A valine on one strand of the DUF982 domain-containing protein from Mesorhizobium offered a binder two kinds of contact at once: a nonpolar side chain to rest against and a backbone available for hydrogen bonding. A designed nanobody met this target protein there, with its CDR2 and CDR3 loops.

Target sequence: MARTRRFRKPIVVQPGRIDRDRVVLSVSDAAEVLLKDWPTPASKTRLAAIAACLAVIRGDKPPRVARQAFIVAAKDARILLGEQI

Starting nanobody: EVQLVESGGGLVQPGGSLRLSCAASGRIDSNDAMAWYRQAPGKGRELVAGIVNGRFTRYADSVKGRFTISRDNAKNTLYLQMNSLRPEDTAVYYCAAASPYSTGGRVYRESDMEYWGQGTLVTVSS

Structure prediction before any mutation:
């Protein structure tokens, strides 16, 4: 029924422009940011995070795998501020 | 339903200070963004400052170092401390809020703001 895999704690990313600031609440939010608003589209960590999100959506991995991969990619892209909220 | 009510506007001399308040009625989630916008005569409305989770702040370049946004979750109130005020800060200041659940996580686009206050006028003049 619900296709959204929620994170226990949201992730706040600030990619540069204020109007791109995002509160990431779920695996599908993370996938959308990775696909549509990513500042470094060619990065290997972005591609790994996309793969992790797909694995969670397919039911192969728990949401925390996508959350962690997204954090790694966001740190690499320098859009993650501080420790997670 | 959330309603936002601004207060604290007024007339102040250049170099002076004002503190704006925005009282929210209804539930605002800790992950919601709250923001101050302003509209000067003849200009479009622009973001002044925003805050998510009481922690993650953003400021327009024109106000960095002079303005401080904060949120008191216990009082359900957003503040804007404005120091070193200049004539170009003269505007109607609006409180706004956005839910990331309604916007796919976007929080500071003017068009994504779900709730707006009525505005409070700040005039900086000698």
């Amino acid at each position: 029924m619900a296709r959204t895999r929620r994170f226990r704690k949201p992730i706040v990313v600030q990619p540069g422009r204020i109007d791109r600031d995002r509160v990431v609440l779920s695996v599908s939010d993370a996938a959308e940011v990775l696909l549509k608003d990513w500042p470094t589209p060619a990065s290997k960590t972005r591609l790994a995070a996309i793969a992790a999100c797909l694995a969670v959506i397919r039911g192969d991995k728990p949401p925390r795998v996508a959350r962690q991969a997204f954090i790694v990619a966001a740190k690499d892209a320098r859009i993650l501020l501080g420790e997670q909220i | 339903e959330v309603q936002l009510v601004e207060s604290g506007g007024g007339l102040v001399q250049p170099g002076g200070s004002l503190r704006l308040s925005c009282a929210a009625s209804g539930r605002i989630d800790s992950n919601d963004a709250m923001a101050w916008y302003r509209q000067a005569p003849g200009k479009g409305r622009e973001l002044v400052a925003g805050i998510v989770n009481g922690r993650f702040t953003r400021y327009a370049d024109s106000v960095k170092g002079r303005f401080t946004i904060s949120r008191d979750n216990a009082k359900n109130t957003l503040y804007l401390q404005m120091n070193s005020l200049r004539p170009e800060d003269t505007a109607v200041y609006y409180c706004a809020a956005a839910s990331p659940y309604s916007t796919g996580g976007r929080v500071y686009r003017e068009s994504d703001m779900e709730y707006w206050g009525q505005g409070t006028l700040v005039t900086v003049s000698s």

That valine, Val23, belonged to a nonpolar surface with the target's Pro10, Val12 and Leu25, while Ile18 sat among charged residues that included Asp21. All structures here were computed, and each change in binding reflects how a prediction model rated the variant's interface, with nothing measured.

## Trial 1

When R55F, F56S and Y101W were applied, predicted binding weakened sharply. The binder's Phe56 had rested on the target's Val12, Leu81 and Ile85, and its Tyr101 on Arg6 and Leu25, whereas Arg55 only grazed the surface. Serine probably left nonpolar residues uncovered, but the variant could not be placed reliably, and the starting nanobody remained the working design.

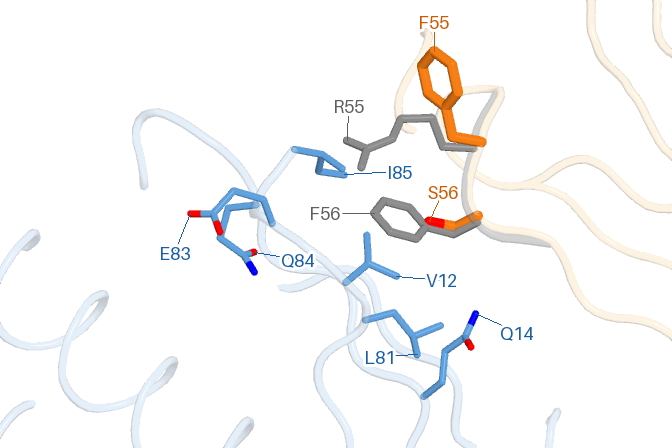
F56S and R55F, laid onto the earlier pose near target Val12, Leu81 and Ile85, with old side chains gray, new ones orange and target residues blue. Each close-up shows one of several predicted models, with close polar atoms joined by dashes; some don't hold up in repeat predictions, and the text doesn't count them.

## Trial 2

The modeled complex suggested that N53F, S99N and Y101H tightened binding, and all three entered the working design. In CDR2, Asn53 had touched the target's Ile85, but Phe53 spread across Pro10, Val12, Val23 and Gln84. In CDR3, His101 kept target Leu25 and lost Arg6, while position 99 made no lasting contact. Burying a ring on nonpolar surface plausibly outweighed some packing lost elsewhere, although that swap was not tested alone.

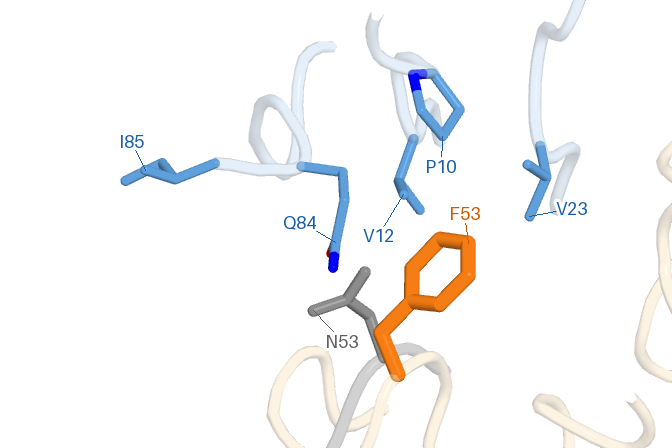
N53F beside target Pro10, Val12, Val23, Gln84 and Ile85.

## Trial 3

The P100S and G105L form was predicted to grip far less tightly and was dropped. In CDR3, Pro100 had leaned on target Val23, and Gly105 had hydrogen-bonded to the same residue, backbone to backbone. With no dependable model of the variant, lost packing and crowding by leucine both remained possible causes.

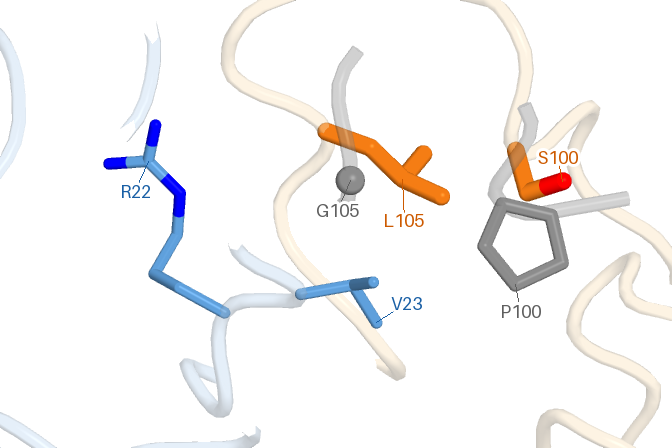
G105L and P100S near target Arg22 and Val23.

## Trial 4

With H101R and G104I applied, binding was expected to weaken greatly, so neither was kept. The binder's His101 had touched target Leu25, and its Gly104 backbone had hydrogen-bonded to Arg22. No clear arrangement emerged afterward. Isoleucine may have strained a loop shape that glycine allowed, or arginine may have been repelled by the target's Arg6.

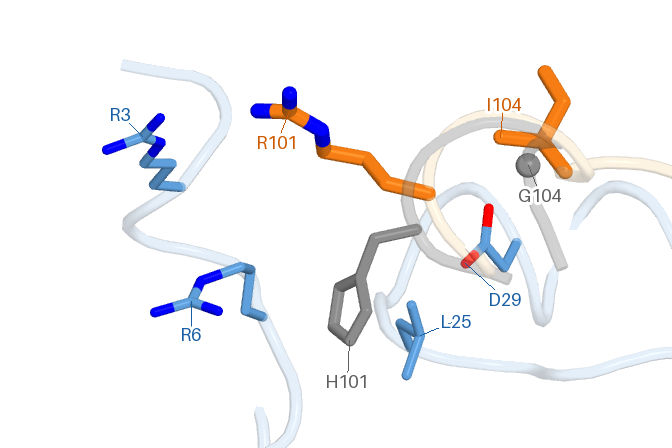
G104I and H101R with target Arg3, Arg6, Leu25 and Asp29.

## Trial 5

Modeling suggested that F53Y, R55L and V107W loosened binding severely, and the working design stood. The variant's placement was uncertain. Tyrosine may have brought a hydroxyl onto the nonpolar patch beneath binder Phe53, or tryptophan may have overfilled the space where Val107 met the target's Asp21 and Val23. Binder Arg55 had little contact to lose.

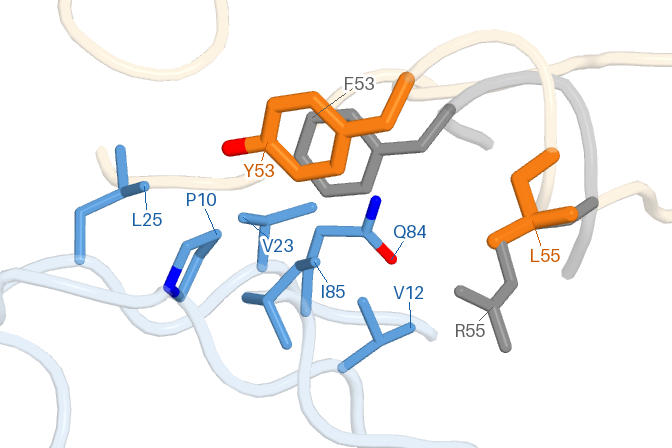
F53Y and R55L near target Pro10, Val12, Val23 and Ile85.

## Trial 6

The D32Y and P100I form was predicted to grip more tightly and became the working design. Where the binder's Pro100 had reached only target Val23, Ile100 covered Leu25 as well, a natural match of branched hydrocarbons. Elsewhere, the binder's Thr57 backbone gained a hydrogen bond to target Gln14 as Arg58 lost one. Tyr32 in CDR1 made no regular contact, leaving isoleucine the likelier, though unproven, contributor.

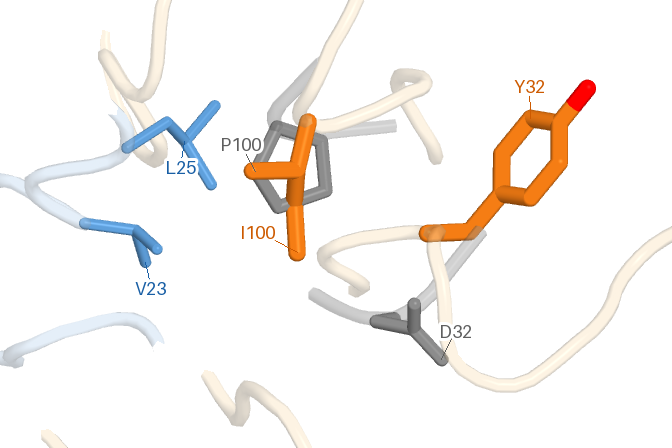
P100I and D32Y with target Val23 and Leu25.

## Trial 7

When V52F and F56Q were applied, computed binding weakened, and both were discarded. The binder's Phe52 pressed on target Val12 and Val23, which valine had only brushed, but neighboring Phe53 lost Pro10 and Val12. Gln56 retained target Leu81 while giving up Val12 and Gly82. The new ring may have competed with Phe53 for one surface, with glutamine a poor substitute for an aromatic face.

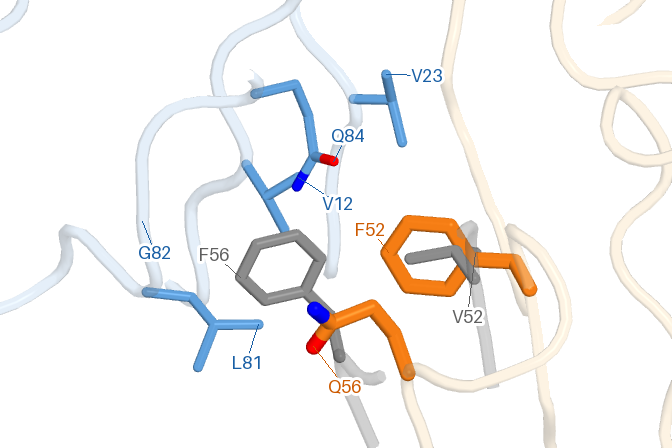
F56Q and V52F near target Val12, Val23, Leu81 and Gly82.

## Trial 8

The model indicated that R58W, I100D and G104L loosened binding greatly, and none was retained. The binder's Arg58 had formed a salt bridge with target Asp21, hydrogen-bonded to the Gly16 backbone and lain along Gln14 and Ile18. Tryptophan could not supply that charge, aspartate was ill suited to the target's Val23 and Leu25, and leucine replaced a flexible CDR3 glycine. Without a trustworthy structure, any of these could have been responsible.

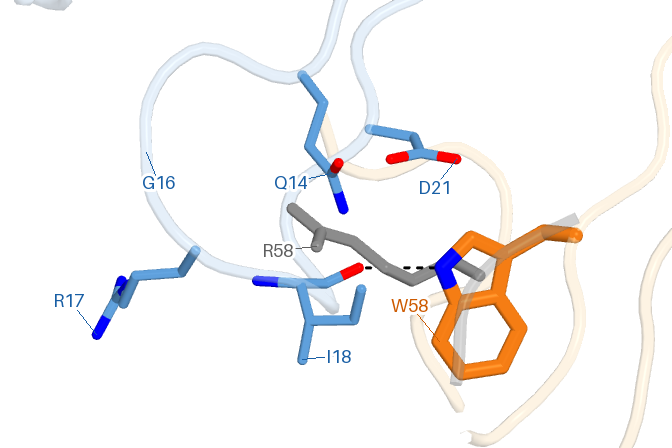
R58W among target Gln14, Gly16, Ile18 and Asp21.

## Trial 9

The R58K, R106S and Y108D form was expected to hold far less tightly and was set aside. In CDR3, Arg106 had lain against target Arg22, and Tyr108 against Ile18 and Asp21. The new contacts could not be established, but Asp108 may have repelled target Asp21. Lysine at 58 preserved the charge, though without arginine's broad array of hydrogen-bond donors.

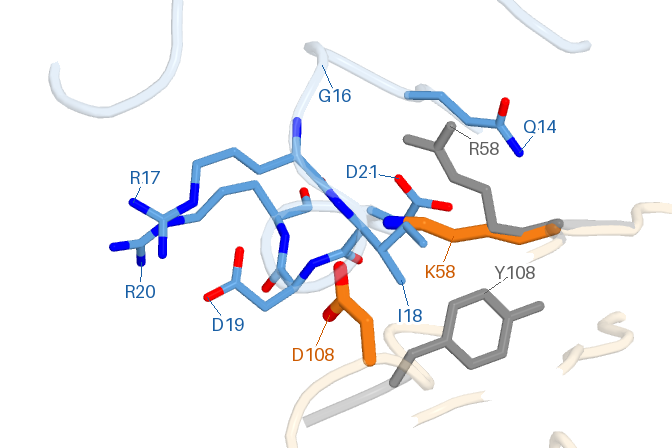
R58K and Y108D, laid onto the earlier pose near target Gln14, Ile18 and Asp21.

## Trial 10

Once F53S and R55G were applied, predicted binding weakened, leaving the working design unchanged. The binder's Ser53 hydrogen-bonded to target Gln84 but abandoned Pro10, Val12 and Val23, and Ile100 slipped off Leu25. Gly55 removed only a glancing contact. The new polar bonds apparently did not repay the lost nonpolar burial.

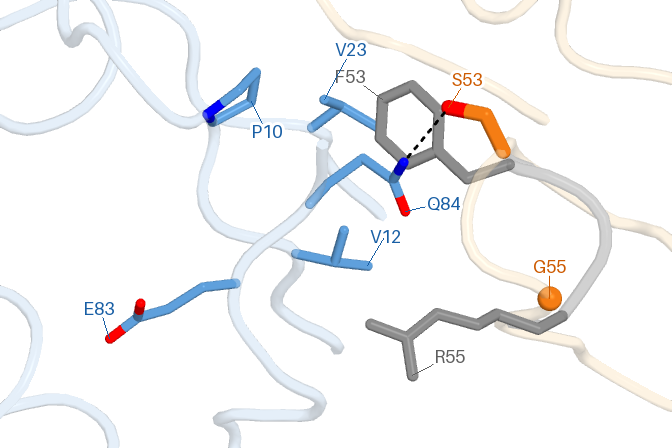
F53S and R55G near target Pro10, Val12, Val23 and Gln84.

## Trial 11

The modeled complex suggested that T57K, H101M and G105D left binding about the same, and they were not adopted. The binder's Asp105 preserved the backbone bond to target Val23 and touched Arg22, so glycine was not indispensable there. Met101 reached the target's Pro10 as well as Leu25, while Lys57 lost the bond to Gln14. Gains and losses may have canceled.

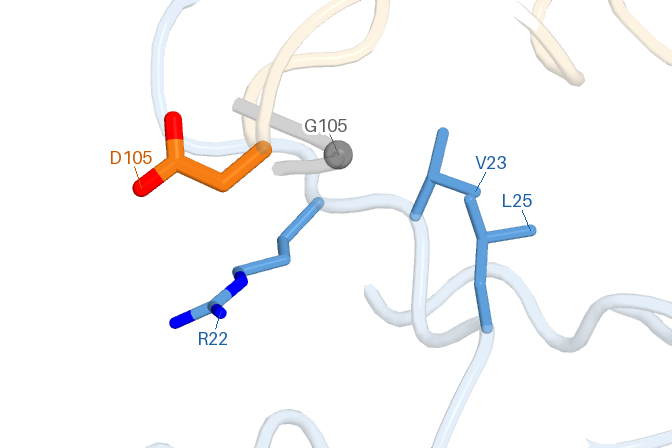
G105D beside target Arg22, Val23 and Leu25.

## Trial 12

The H101K and D112N form was predicted to grip more tightly and was carried forward. The contacts did not explain why. The binder's His101 had hydrogen-bonded to target Arg6 and touched Leu25, whereas Lys101 merely brought a like charge near Arg6. Position 112 had no consistent contact before or after.

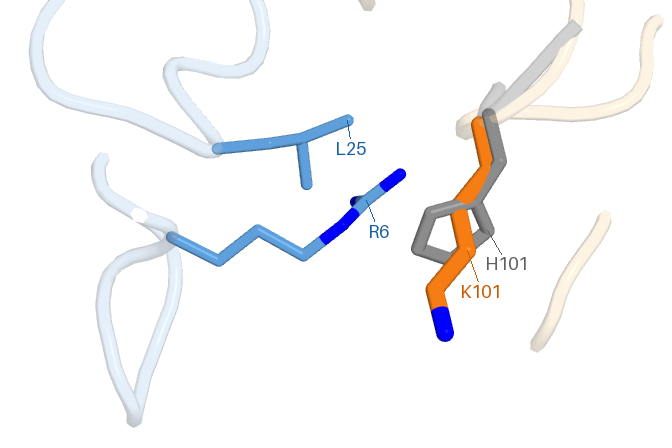
H101K near target Arg6 and Leu25.

## Trial 13

When F53N and K101Y were applied, modeled binding fell steeply, and both reversions were rejected. The binder's Asn53 hydrogen-bonded to target Gln84 but left Pro10, Val12 and Val23, while Tyr101 regained Leu25. As with serine earlier, a small polar residue at 53 seemed unable to replace the ring.

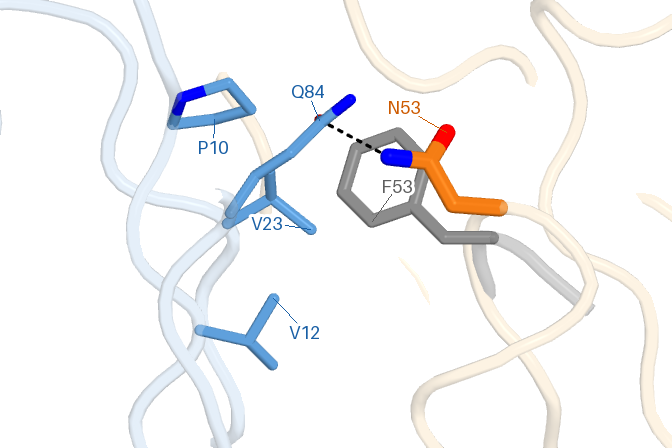
F53N beside target Pro10, Val12, Val23 and Gln84.

## Trial 14

Modeling suggested that I100P and K101Y loosened binding, so the working design stayed. The binder's Pro100 touched only target Val23, leaving Leu25 to Tyr101, and Thr57 lost its bond to Gln14. Because the previous trial shared K101Y and fared much worse, losing Phe53 appeared costlier than losing Ile100.

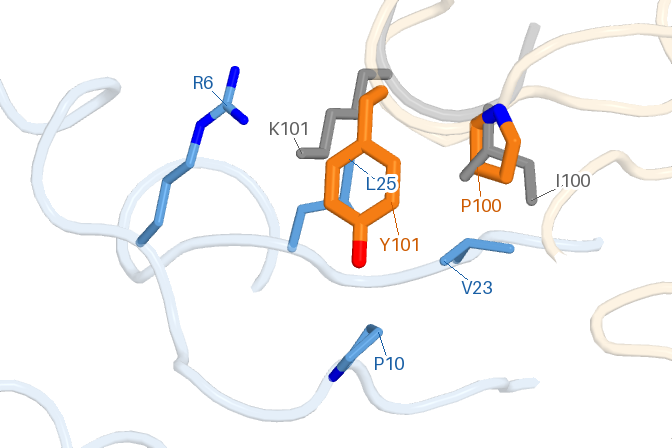
K101Y and I100P near target Arg6, Pro10, Val23 and Leu25.

## Trial 15

The F56S and R58I form was computed to grip far less tightly and was not kept. The binder's Ser56 scarcely reached target Val12, where phenylalanine had covered Val12, Leu81 and Gly82. Ile58 lay against the target's Ile18 and Asp21, but the salt bridge and the bond to Gly16 were gone. Both losses probably mattered, although their shares could not be separated.

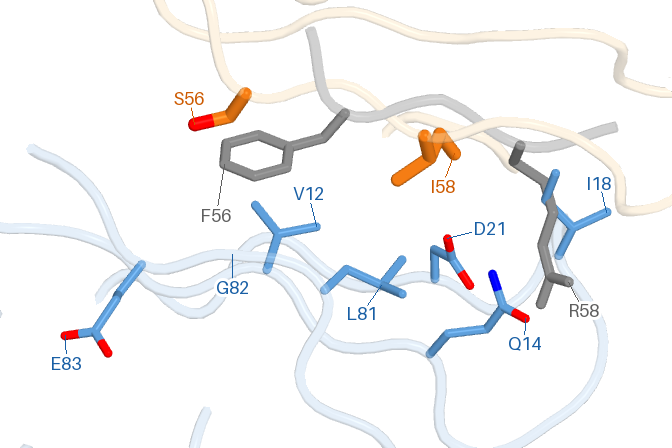
R58I and F56S among target Val12, Ile18, Asp21 and Leu81.

## Trial 16

With V52A and Y59W applied, binding was expected to weaken, and the pair was dropped. The binder's Val52 had by now settled against target Val12 and Val23, which alanine seemed too short to reach. Position 59 only skimmed target Ile18 with either ring, and hydrogen bonds to the target's Gln14 and Asp19 backbone shifted or disappeared.

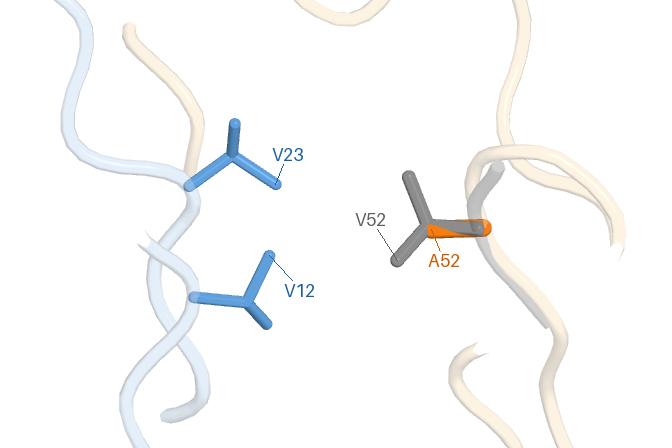
V52A beside target Val12 and Val23.

## What the predictions favored

The best design came from trial 12 and carried D32Y, N53F, S99N, P100I, Y101K and D112N. Its predicted binding was far better than that of the starting nanobody, with moderate confidence in the modeled interface.

Final sequence: EVQLVESGGGLVQPGGSLRLSCAASGRIDSNYAMAWYRQAPGKGRELVAGIVFGRFTRYADSVKGRFTISRDNAKNTLYLQMNSLRPEDTAVYYCAAANIKSTGGRVYRESNMEYWGQGTLVTVSS

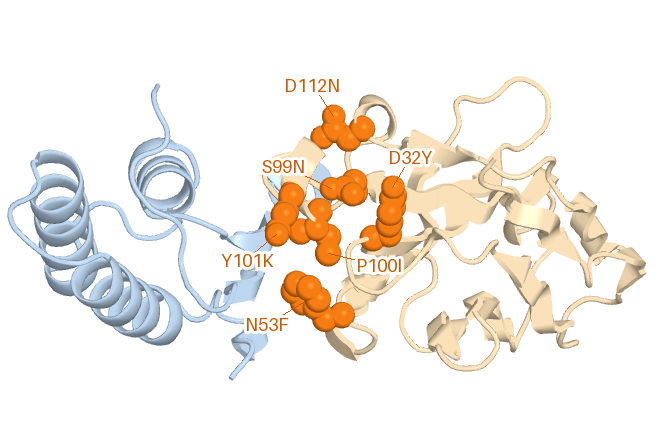
The whole final complex, with the target pale blue, the binder pale orange and side chains that differ from the start as orange spheres.

The predictions favored nonpolar cover for the target's Pro10, Val12, Val23, Leu25 and Leu81, supplied by binder phenylalanines at 53 and 56, valine at 52 and isoleucine at 100. Beside that patch, they favored keeping the binder's Arg58 paired with target Asp21, Tyr108 against Ile18, and the backbone at 104 and 105 bonded to Arg22 and Val23. Lys101 and Asn112 were favored together for no evident reason.

Because swaps came in groups, the cautions were inferences too. The predictions disfavored variants with polar replacements at binder positions 53, 56 or 100, a larger or smaller residue at 52, any tested substitute for Arg58, an acid at 108, or bulkier nonpolar side chains at 104, 105 or 107.